# Nanobody substitutions against a Bacteroidota lipocalin-like protein

This site on a lipocalin-like domain-containing protein from Bacteroidota poses a problem of mixed chemistry. Its strands and loops place aliphatic and aromatic side chains among amides, hydroxyls and carboxylates, so a binder has to cover nonpolar surface without leaving buried polar groups unpaired.

Target sequence: MKKHSPFIALCATLIFASCSKTTVNNDPVIGIWTSTVENNSVNQKTIKTESEWIFNDAYLGRYHQYENKDLTVQTDFSWKHEDDQYIISYPGTDFPDDIVTLVQTTLQESDGDILATREQ

Starting nanobody (VHH): QVQLVESGGGMVQPGGSLRLSCAASGFTFSLSYMSWVRRAPGKGPEWVSTINHSGDDISYADSVKGRFTISRDNAKNTLYLQMNSLKPEDTALYYCATDRVIRGKSSEHWGQGTQVTVSS

Here is the predicted structure of the unmutated complex.
Amino acid sequence: MKKHSPFIALCATLIFASCSKTTVNNDPVIGIWTSTVENNSVNQKTIKTESEWIFNDAYLGRYHQYENKDLTVQTDFSWKHEDDQYIISYPGTDFPDDIVTLVQTTLQESDGDILATREQ
Amino acid sequence: QVQLVESGGGMVQPGGSLRLSCAASGFTFSLSYMSWVRRAPGKGPEWVSTINHSGDDISYADSVKGRFTISRDNAKNTLYLQMNSLKPEDTALYYCATDRVIRGKSSEHWGQGTQVTVSS
């Protein structure tokens, strides 16, 4: 005696899936991206600024900024991948969107400036 | 948009005192290093003093040590410079300034300055 097809049970559950992320998000941007900048032009002190972007598989992420190891910015972001570009938006802030291309281990802006580099 | 607006300049006799203020807006003042920079007639910019975000790390140019005091009020988004024992060589346009890093990008920000003139 043969079991009935799992296709019938799967079809019943698929009615509900139209409102969810049913596909696996394997986007290469997922992970941690960092940037380090040292500033001393007007302050006459070396200020090491470390930034990180943590991209998750739900098209969201977390941004941190540290100045001399003190956390100075902490916010969420959303991202999308369209037309071979990534658009990073920071709702609830006055930060402009970042529009970047993934090139090897870097996220680059349209002028070639590097926003961030992949952490190991 | 970052804004820095200096005030409190004027004409004083040698040995006199002035207190400069800098009203800051458009950024998180309480998390930023702030500086005073001056430009004397016919000269380039000369760093005067820097204060960290909390006010517990302060530095001065040798030419002003013991006479000038930098301070900040983070509740009012205001930077101050108390100038005592003023000399003719302190005559300059005094600027409130900071270096900022936002999402891995550095930028310098300056006010328009307030004039201090020390003459008999």
């Amino acid at each position: 005696m043969k079991k009935h097809s799992p296709f019938i049970a799967l079809c019943a559950t698929l009615i509900f899936a139209s409102c969810s992320k049913t596909t696996v998000n394997n986007d290469p941007v997922i992970g941690i991206w960092t940037s380090t900048v040292e500033n001393n032009s007007v302050n006459q002190k070396t200020i090491k600024t470390e930034s990180e972007w943590i991209f998750n598989d739900a098209y969201l992420g977390r941004y941190h900024q540290y100045e001399n190891k003190d956390l100075t910015v902490q916010t969420d972001f959303s991202w999308k991948h369209e037309d071979d570009q990534y658009i990073i938006s920071y709702p609830g802030t006055d930060f402009p969107d970042d529009i970047v291309t993934l090139v090897q281990t870097t996220l680059q802006e349209s002028d070639g400036d590097i926003l961030a580099t992949r952490e190991q | 948009q970052v804004q820095l607006v200096e005030s409190g300049g004027g004409m004083v006799q040698p040995g006199g005192s002035l207190r400069l203020s800098c009203a800051a807006s458009g950024f998180t003042f309480s998390l930023s290093y702030m500086s005073w920079v001056r430009r004397a007639p016919g000269k380039g910019p000369e760093w005067v003093s820097t204060i960290n975000h909390s006010g517990d790390d302060i530095s001065y140019a040798d030419s002003v040590k013991g006479r000038f005091t930098i301070s900040r009020d983070n509740a009012k988004n205001t930077l101050y410079l108390q100038m005592n024992s003023l000399k003719p060589e302190d005559t300059a346009l005094y600027y409130c300034a900071t270096d900022r890093v936002i999402r891995g990008k550095s930028s310098e920000h300056w006010g328009q300055g307030t004039q201090v003139t020390v003459s008999s």

All structures and binding effects described here are computed rather than measured. Numbering is sequential along each chain and follows no antibody scheme. Each design is built from the running best, initially the starting nanobody, and compared with it.

## Asp57 to Tyr, Ile102 to Tyr, Gly104 to His

In simulations of the complex, this variant is predicted to bind less favorably than the running best. Beforehand, binder Asp57 forms a salt bridge with target Lys45, while in CDR3 Ile102 rests against target Phe95 and Gly104 grazes the strands. The variant has no reliable pose. A lost charge pair or crowding by the new rings could be responsible, and all three substitutions are dropped.

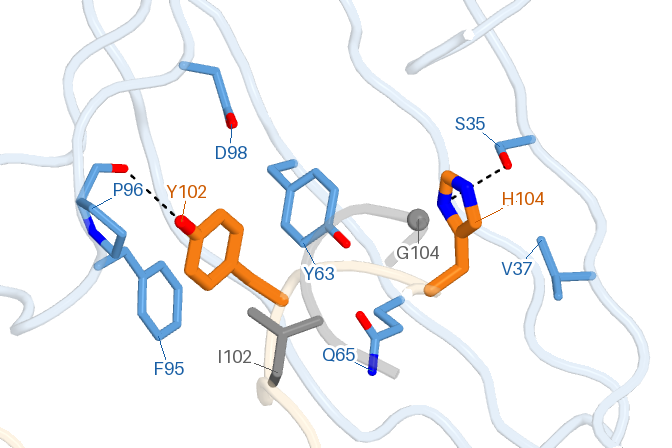
Ile102 to Tyr and Gly104 to His, with old side chains in gray, new ones in orange, and target residues including Tyr63 and Phe95 in blue. The close-ups each come from a single predicted structure, whose polar contacts are dashed; only those that persist from model to model count as bonds in the text.

## Ser35 to Asn

Incorporating Ser35 to Asn is predicted to reduce affinity. The binder's serine, in CDR1, hydrogen-bonds to target Asn43, whereas the variant cannot be placed with confidence. Asparagine can also form hydrogen bonds, so its greater size may be the difficulty. Serine stays.

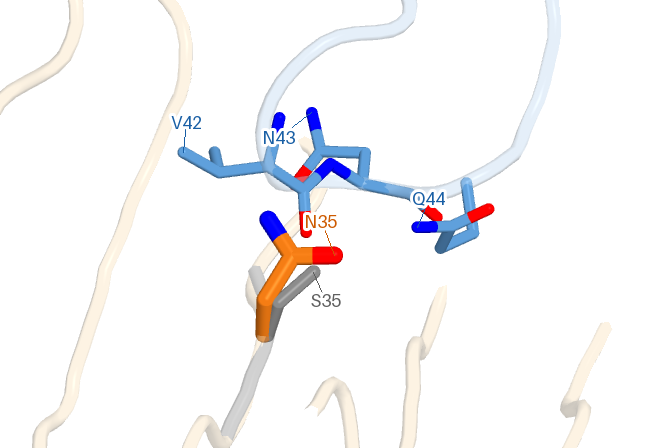
Ser35 to Asn, overlaid on the earlier pose beside target Val42, Asn43 and Gln44.

## Tyr33 to Ser, Glu108 to Leu

In the calculations, this pair appears to compromise predicted binding and is set aside. Binder Tyr33 in CDR1 lies against target Ile47, and binder Glu108 in CDR3 hydrogen-bonds to target Ser41. The new contacts are uncertain, but serine offers less packing surface and a leucine side chain cannot hydrogen-bond.

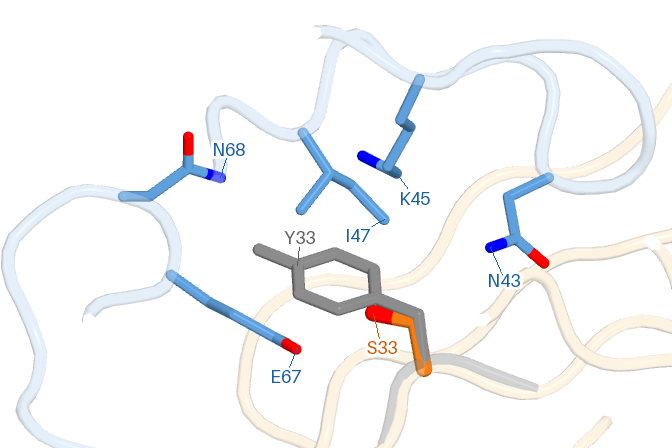
Tyr33 to Ser, superimposed on the earlier pose near target Ile47, Glu67 and Asn68.

## Leu31 to Gly, Asp99 to Gly, Arg103 to Thr

These substitutions seem to hurt predicted binding. Binder Leu31 touches target Thr72, and binder Asp99 hydrogen-bonds to the backbone of target Ser41 and Val42. Binder Arg103 lies among target Trp53, Tyr63, Tyr90, Phe95 and Pro96 and pairs with Asp98, a setting suited to a long side chain with a flat, cationic tip. Shortening all three plausibly removes too much interface, although no dependable pose shows this. None is retained.

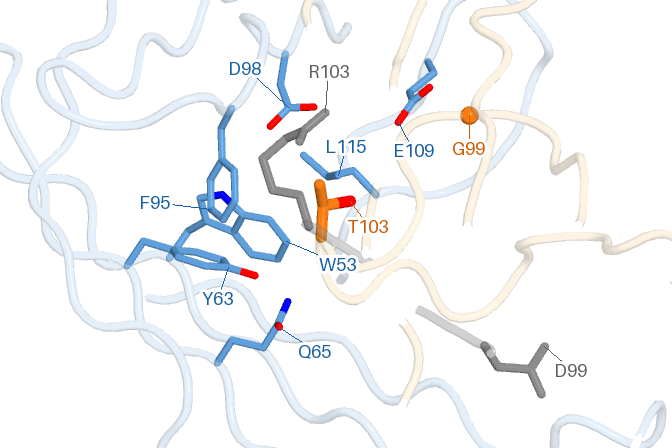
Arg103 to Thr and Asp99 to Gly, with target Trp53, Tyr63, Phe95 and Asp98.

## Asp99 to Trp, Arg103 to Trp, Lys105 to Asn

This combination yields a binder expected to grip the target less firmly than the running best, which stands. It removes the charges that pair binder Arg103 with target Asp98 and binder Lys105 with target Glu109, and its placement is unresolved. Tryptophan might suit aromatic neighbors, but it is bulky and cannot replace a salt bridge.

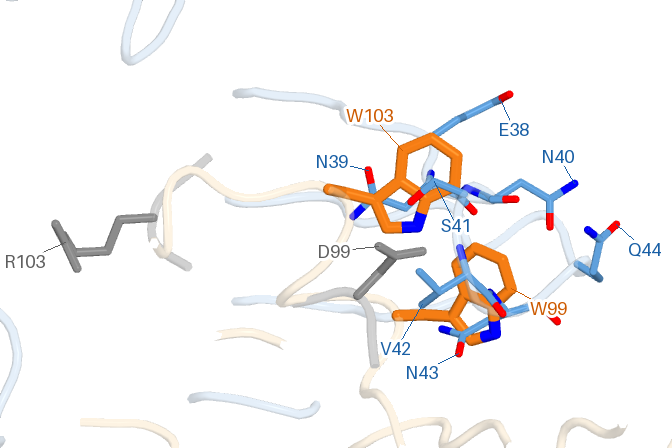
Arg103 to Trp and Asp99 to Trp, laid onto the earlier pose with target Glu38 through Gln44.

## Leu31 to Ile, Ile102 to Leu

With both substitutions included, the binder is predicted to outbind the running best. Position 31 still meets target Thr72, and position 102 still meets target Phe95. Elsewhere, binder Arg103 gains a backbone hydrogen bond to target Gln65, while binder Ala97 loses contact with target Val42. Altered branching may seat the loops better while preserving their nonpolar character, though neither substitution can be credited alone. This design becomes the running best.

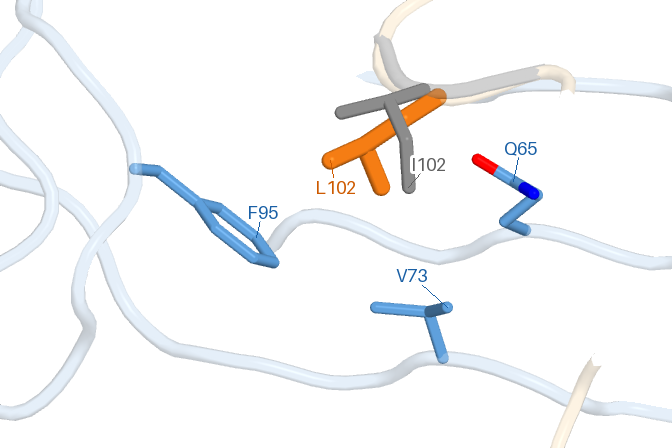
Ile102 to Leu beside target Gln65, Val73 and Phe95.

## Asp99 to Glu, Arg103 to Gly

This variant is computed to bind less favorably than the running best and is discarded. Glutamate keeps the charge at binder position 99 but lengthens its reach, while glycine removes the side chain that joins the target's aromatic cluster and Asp98. With no trustworthy pose, losing arginine is a likely but unproven cause.

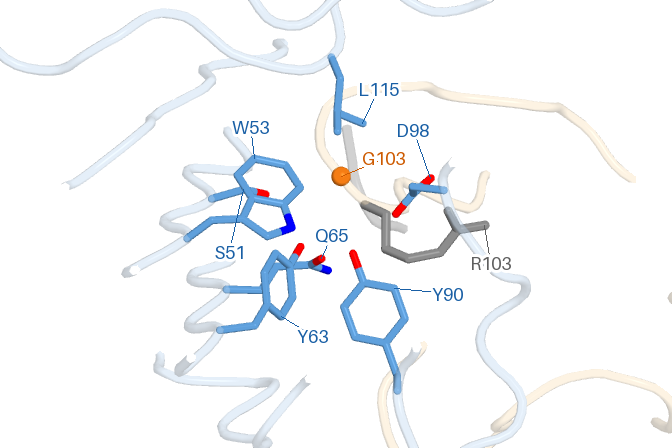
Arg103 to Gly, with target Trp53, Tyr63, Tyr90 and Asp98.

## Asp99 to Gln, Arg100 to Asn, Arg103 to Asp

Incorporating these CDR3 substitutions is expected to reduce affinity sharply. Binder Arg100 has no lasting target contact to lose, but aspartate at 103 reverses the charge that pairs with target Asp98. Repulsion is a reasonable inference, although the variant's geometry is undetermined. The running best is unchanged.

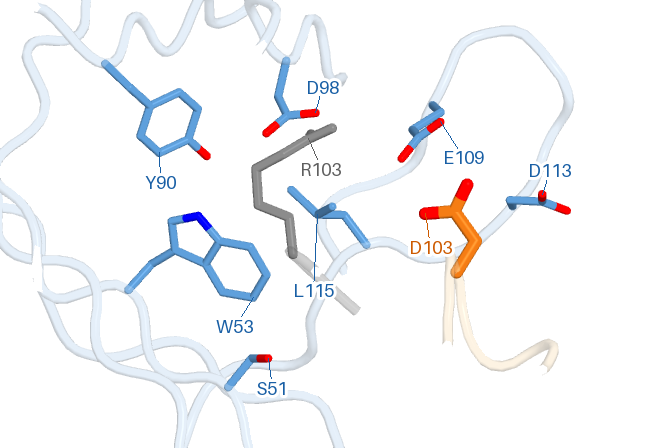
Arg103 to Asp, overlaid on the earlier pose with target Trp53, Asp98 and Glu109.

## Ser35 to Val, Arg103 to Tyr

As modelled, this pair appears to compromise binding severely and is not kept. Valine lacks the hydroxyl that binder Ser35 offers target Asn43, and tyrosine lacks the charge that binder Arg103 offers target Asp98. No convincing pose emerges, and either loss could contribute.

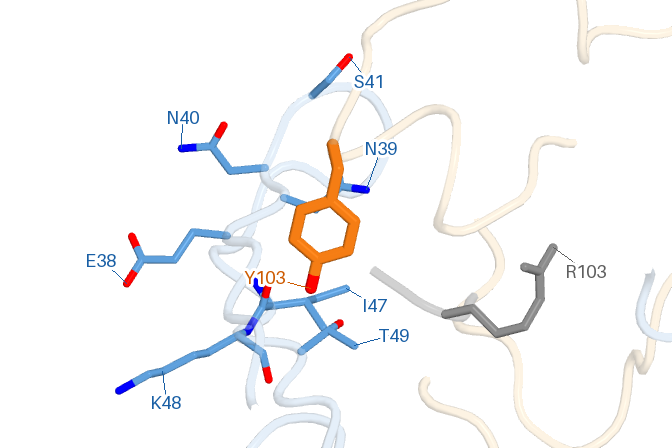
Arg103 to Tyr, superimposed on the earlier pose with target Asn39, Ile47 and Thr49.

## Asp99 to Ile, Gly104 to Pro, Lys105 to Arg

This set seems to hurt computed binding badly and is dropped. In the running best, Gly104 skims the target's strands and Lys105 pairs with target Asp98 and Glu109. Arginine preserves that charge, whereas isoleucine gives up the hydrogen bonds of the Asp99 side chain and proline restricts the backbone. CDR3 may be distorted, but no reliable structure is available to check.

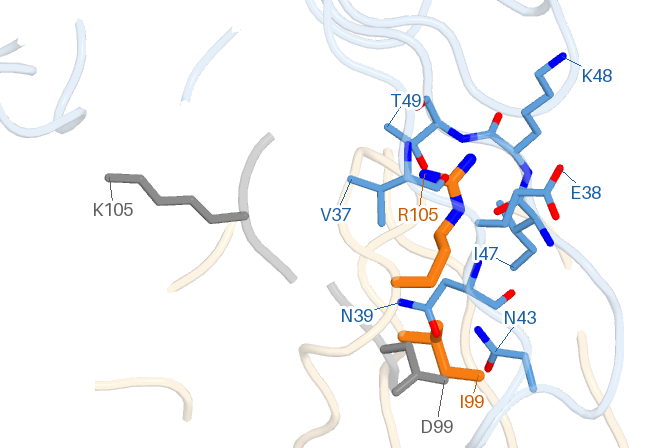
Asp99 to Ile and Lys105 to Arg, laid onto the earlier pose with target Val37, Asn39 and Ile47.

## Asp99 to Val, Gly104 to Pro

The pair yields a binder predicted to grip far less firmly than the running best, so it is not adopted. Valine cannot reproduce aspartate's hydrogen bonds to target Ser41 and Val42, and proline puts a rigid ring where glycine closely approaches target Ser51 and Tyr63. The new contacts are unresolved, and this design cannot separate the two effects.

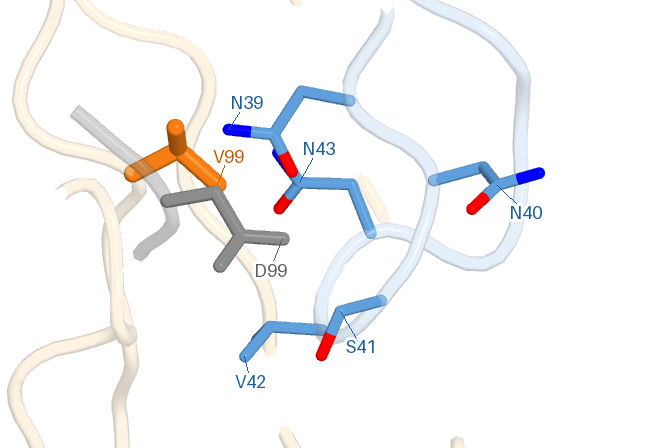
Asp99 to Val, overlaid on the earlier pose beside target Asn39 through Asn43.

## Met34 to Leu

With Met34 to Leu, the binder is expected to track the running best closely. Either side chain at this CDR1 position only brushes target Asn43, consistent with a tolerated nonpolar exchange. Binder Thr50 loses contact with target Lys45 at no evident cost. Methionine stays.

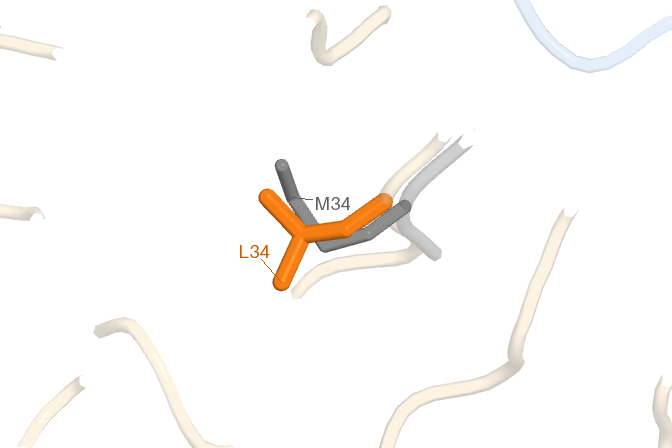
Met34 to Leu, with no target residue near enough to draw.

## Met34 to Thr, Arg103 to Met, Ser106 to Trp

In simulations, this variant is predicted to bind far less favorably than the running best. Methionine at binder position 103 is long but cannot form the salt bridge with target Asp98. Tryptophan may crowd the place where binder Ser106 lightly touches target Val37 and Asn39. Without a credible pose these explanations are tentative, and nothing carries forward.

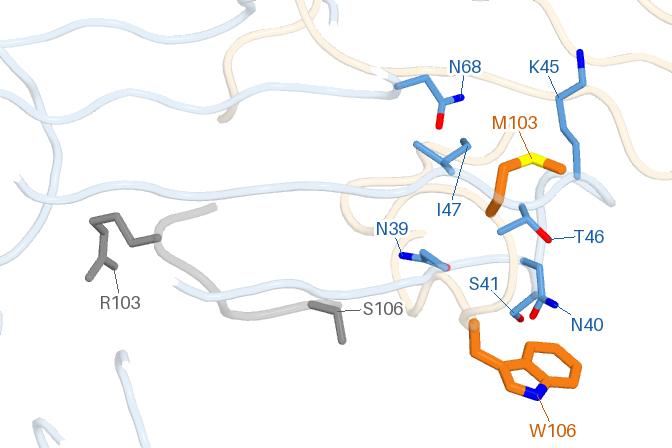
Arg103 to Met and Ser106 to Trp, superimposed on the earlier pose with target Asn39, Lys45 and Ile47.

## Ser30 to Gly, Asp99 to Val, Arg100 to Ile

Incorporating these substitutions is predicted to boost affinity greatly, making this the running best. Binder Val99 keeps contact with target Asn39 but gives up aspartate's packing against Val42 and its hydrogen bonds to that loop. Binder positions 30 and 100 have no persistent target contact before or after. Binder Trp47 gains contact with target Asn43, and binder Thr50 loses target Lys45.

These contacts do not explain so large a gain. Avoiding the burial of a carboxylate, or changing loop shape, might contribute. Since Val99 also occurs in the much poorer design containing Pro104, proline now looks the likelier liability there.

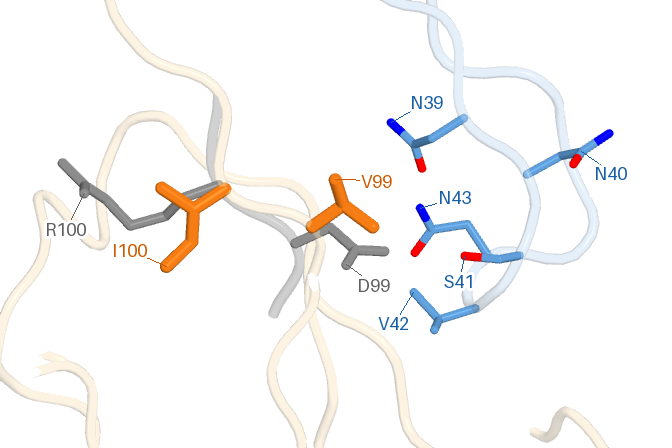
Asp99 to Val and Arg100 to Ile, with target Asn39 through Asn43.

## Tyr33 to Thr

In the calculations, Tyr33 to Thr appears to boost predicted binding. The binder's tyrosine lies against target Ile47 and Glu67 and hydrogen-bonds to Asn68. Threonine keeps the Ile47 contact and hydrogen-bonds to Glu67 instead, so its methyl and hydroxyl groups seem to match this mixed patch. The serine tried earlier lacks that methyl, although it came with a second substitution. Thr33 joins the running best.

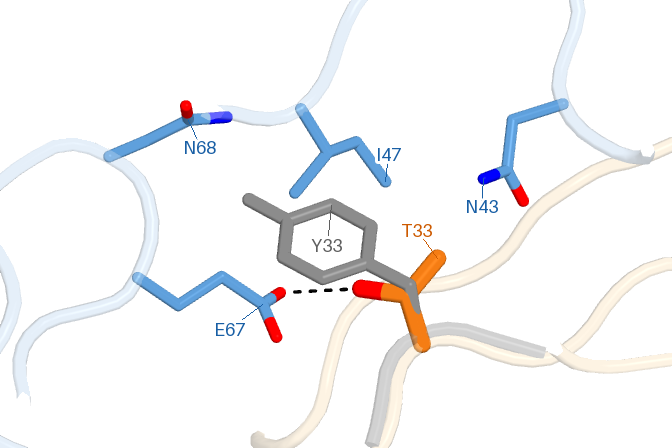
Tyr33 to Thr beside target Ile47, Glu67 and Asn68.

## Ser59 to Thr, Leu102 to Tyr, Lys105 to Phe

These substitutions seem to hurt predicted binding greatly and are discarded. Binder Ser59 in CDR2 only grazes target Lys45. More is probably at stake in CDR3, where tyrosine enlarges the residue against target Phe95 and phenylalanine removes the salt bridges to target Asp98 and Glu109. The variant cannot be positioned reliably.

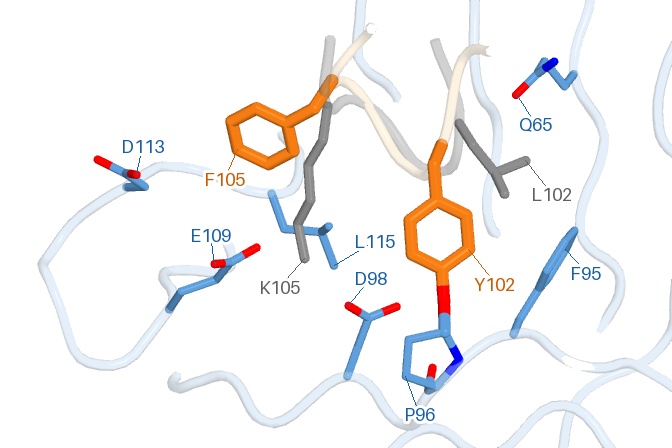
Leu102 to Tyr and Lys105 to Phe, with target Phe95, Asp98 and Glu109.

## Ser32 to Arg, Ala97 to Lys, Arg103 to Asn

This combination yields a binder modelled to grip far less firmly than the running best. The pose shifts. Binder Arg32 hydrogen-bonds to target Gln65, where serine had no stable partner, and binder Lys97 trades alanine's contact with target Val42 for hydrogen bonds to Ser41 and Gln44. Binder Asn103, however, loses the aromatic packing and scarcely reaches target Asp98.

Binder Lys105 also exchanges target Asp98 for Asp113, and binder Ile31 leaves target Thr72. The new polar contacts apparently fail to offset the losses, and the design is not kept.

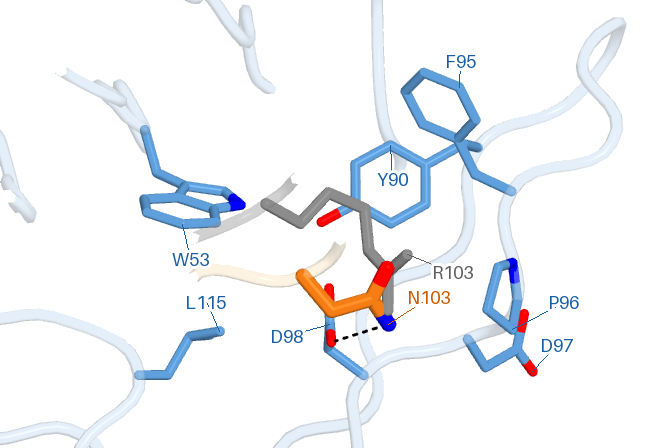
Arg103 to Asn, with target Trp53, Tyr90, Phe95 and Asp98.

## The resulting nanobody

The best design overall carries Ser30 to Gly, Leu31 to Ile, Tyr33 to Thr, Asp99 to Val, Arg100 to Ile and Ile102 to Leu. It is predicted to bind far better than the start, with a confidently modelled interface.

Final sequence: QVQLVESGGGMVQPGGSLRLSCAASGFTFGISTMSWVRRAPGKGPEWVSTINHSGDDISYADSVKGRFTISRDNAKNTLYLQMNSLKPEDTALYYCATVIVLRGKSSEHWGQGTQVTVSS

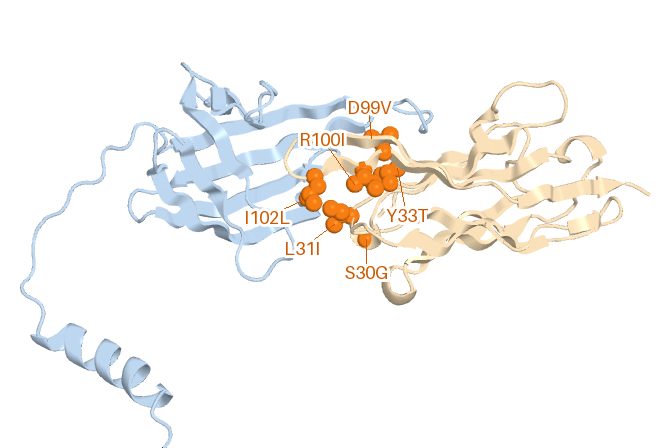
The final complex, with the target pale blue, the binder pale orange and side chains that differ from the start as orange spheres.

## What this target wants from a binder

The predictions favor a CDR3 that combines aliphatic packing with well-placed positive charge. Binder Arg103 lies among the target's aromatic residues and pairs with Asp98, while binder Lys105 pairs with target Asp98 and Glu109. Every design replacing either fares worse, though always alongside other substitutions. Binder Val99, Val101 and Leu102 cover target Asn39, Val37 and Phe95 respectively, and binder Gly104 makes a backbone hydrogen bond to target Ser51.

In CDR1, the predictions favor compact side chains: Ile31 against target Thr72 and Val73, Thr33 for target Ile47 and Glu67, and Ser35 for target Asn43. Binder Trp47, Ala97, Glu108 and Trp110 also hold the target loop from Ser41 to Gln44. Binder Gly30 and Ile100 accompany the largest gain without steady target contacts.

The modelled outcomes argue against asparagine at binder position 35 and, less directly, against tyrosine at 102, proline or histidine at 104, and loss of positive charge at 103 or 105.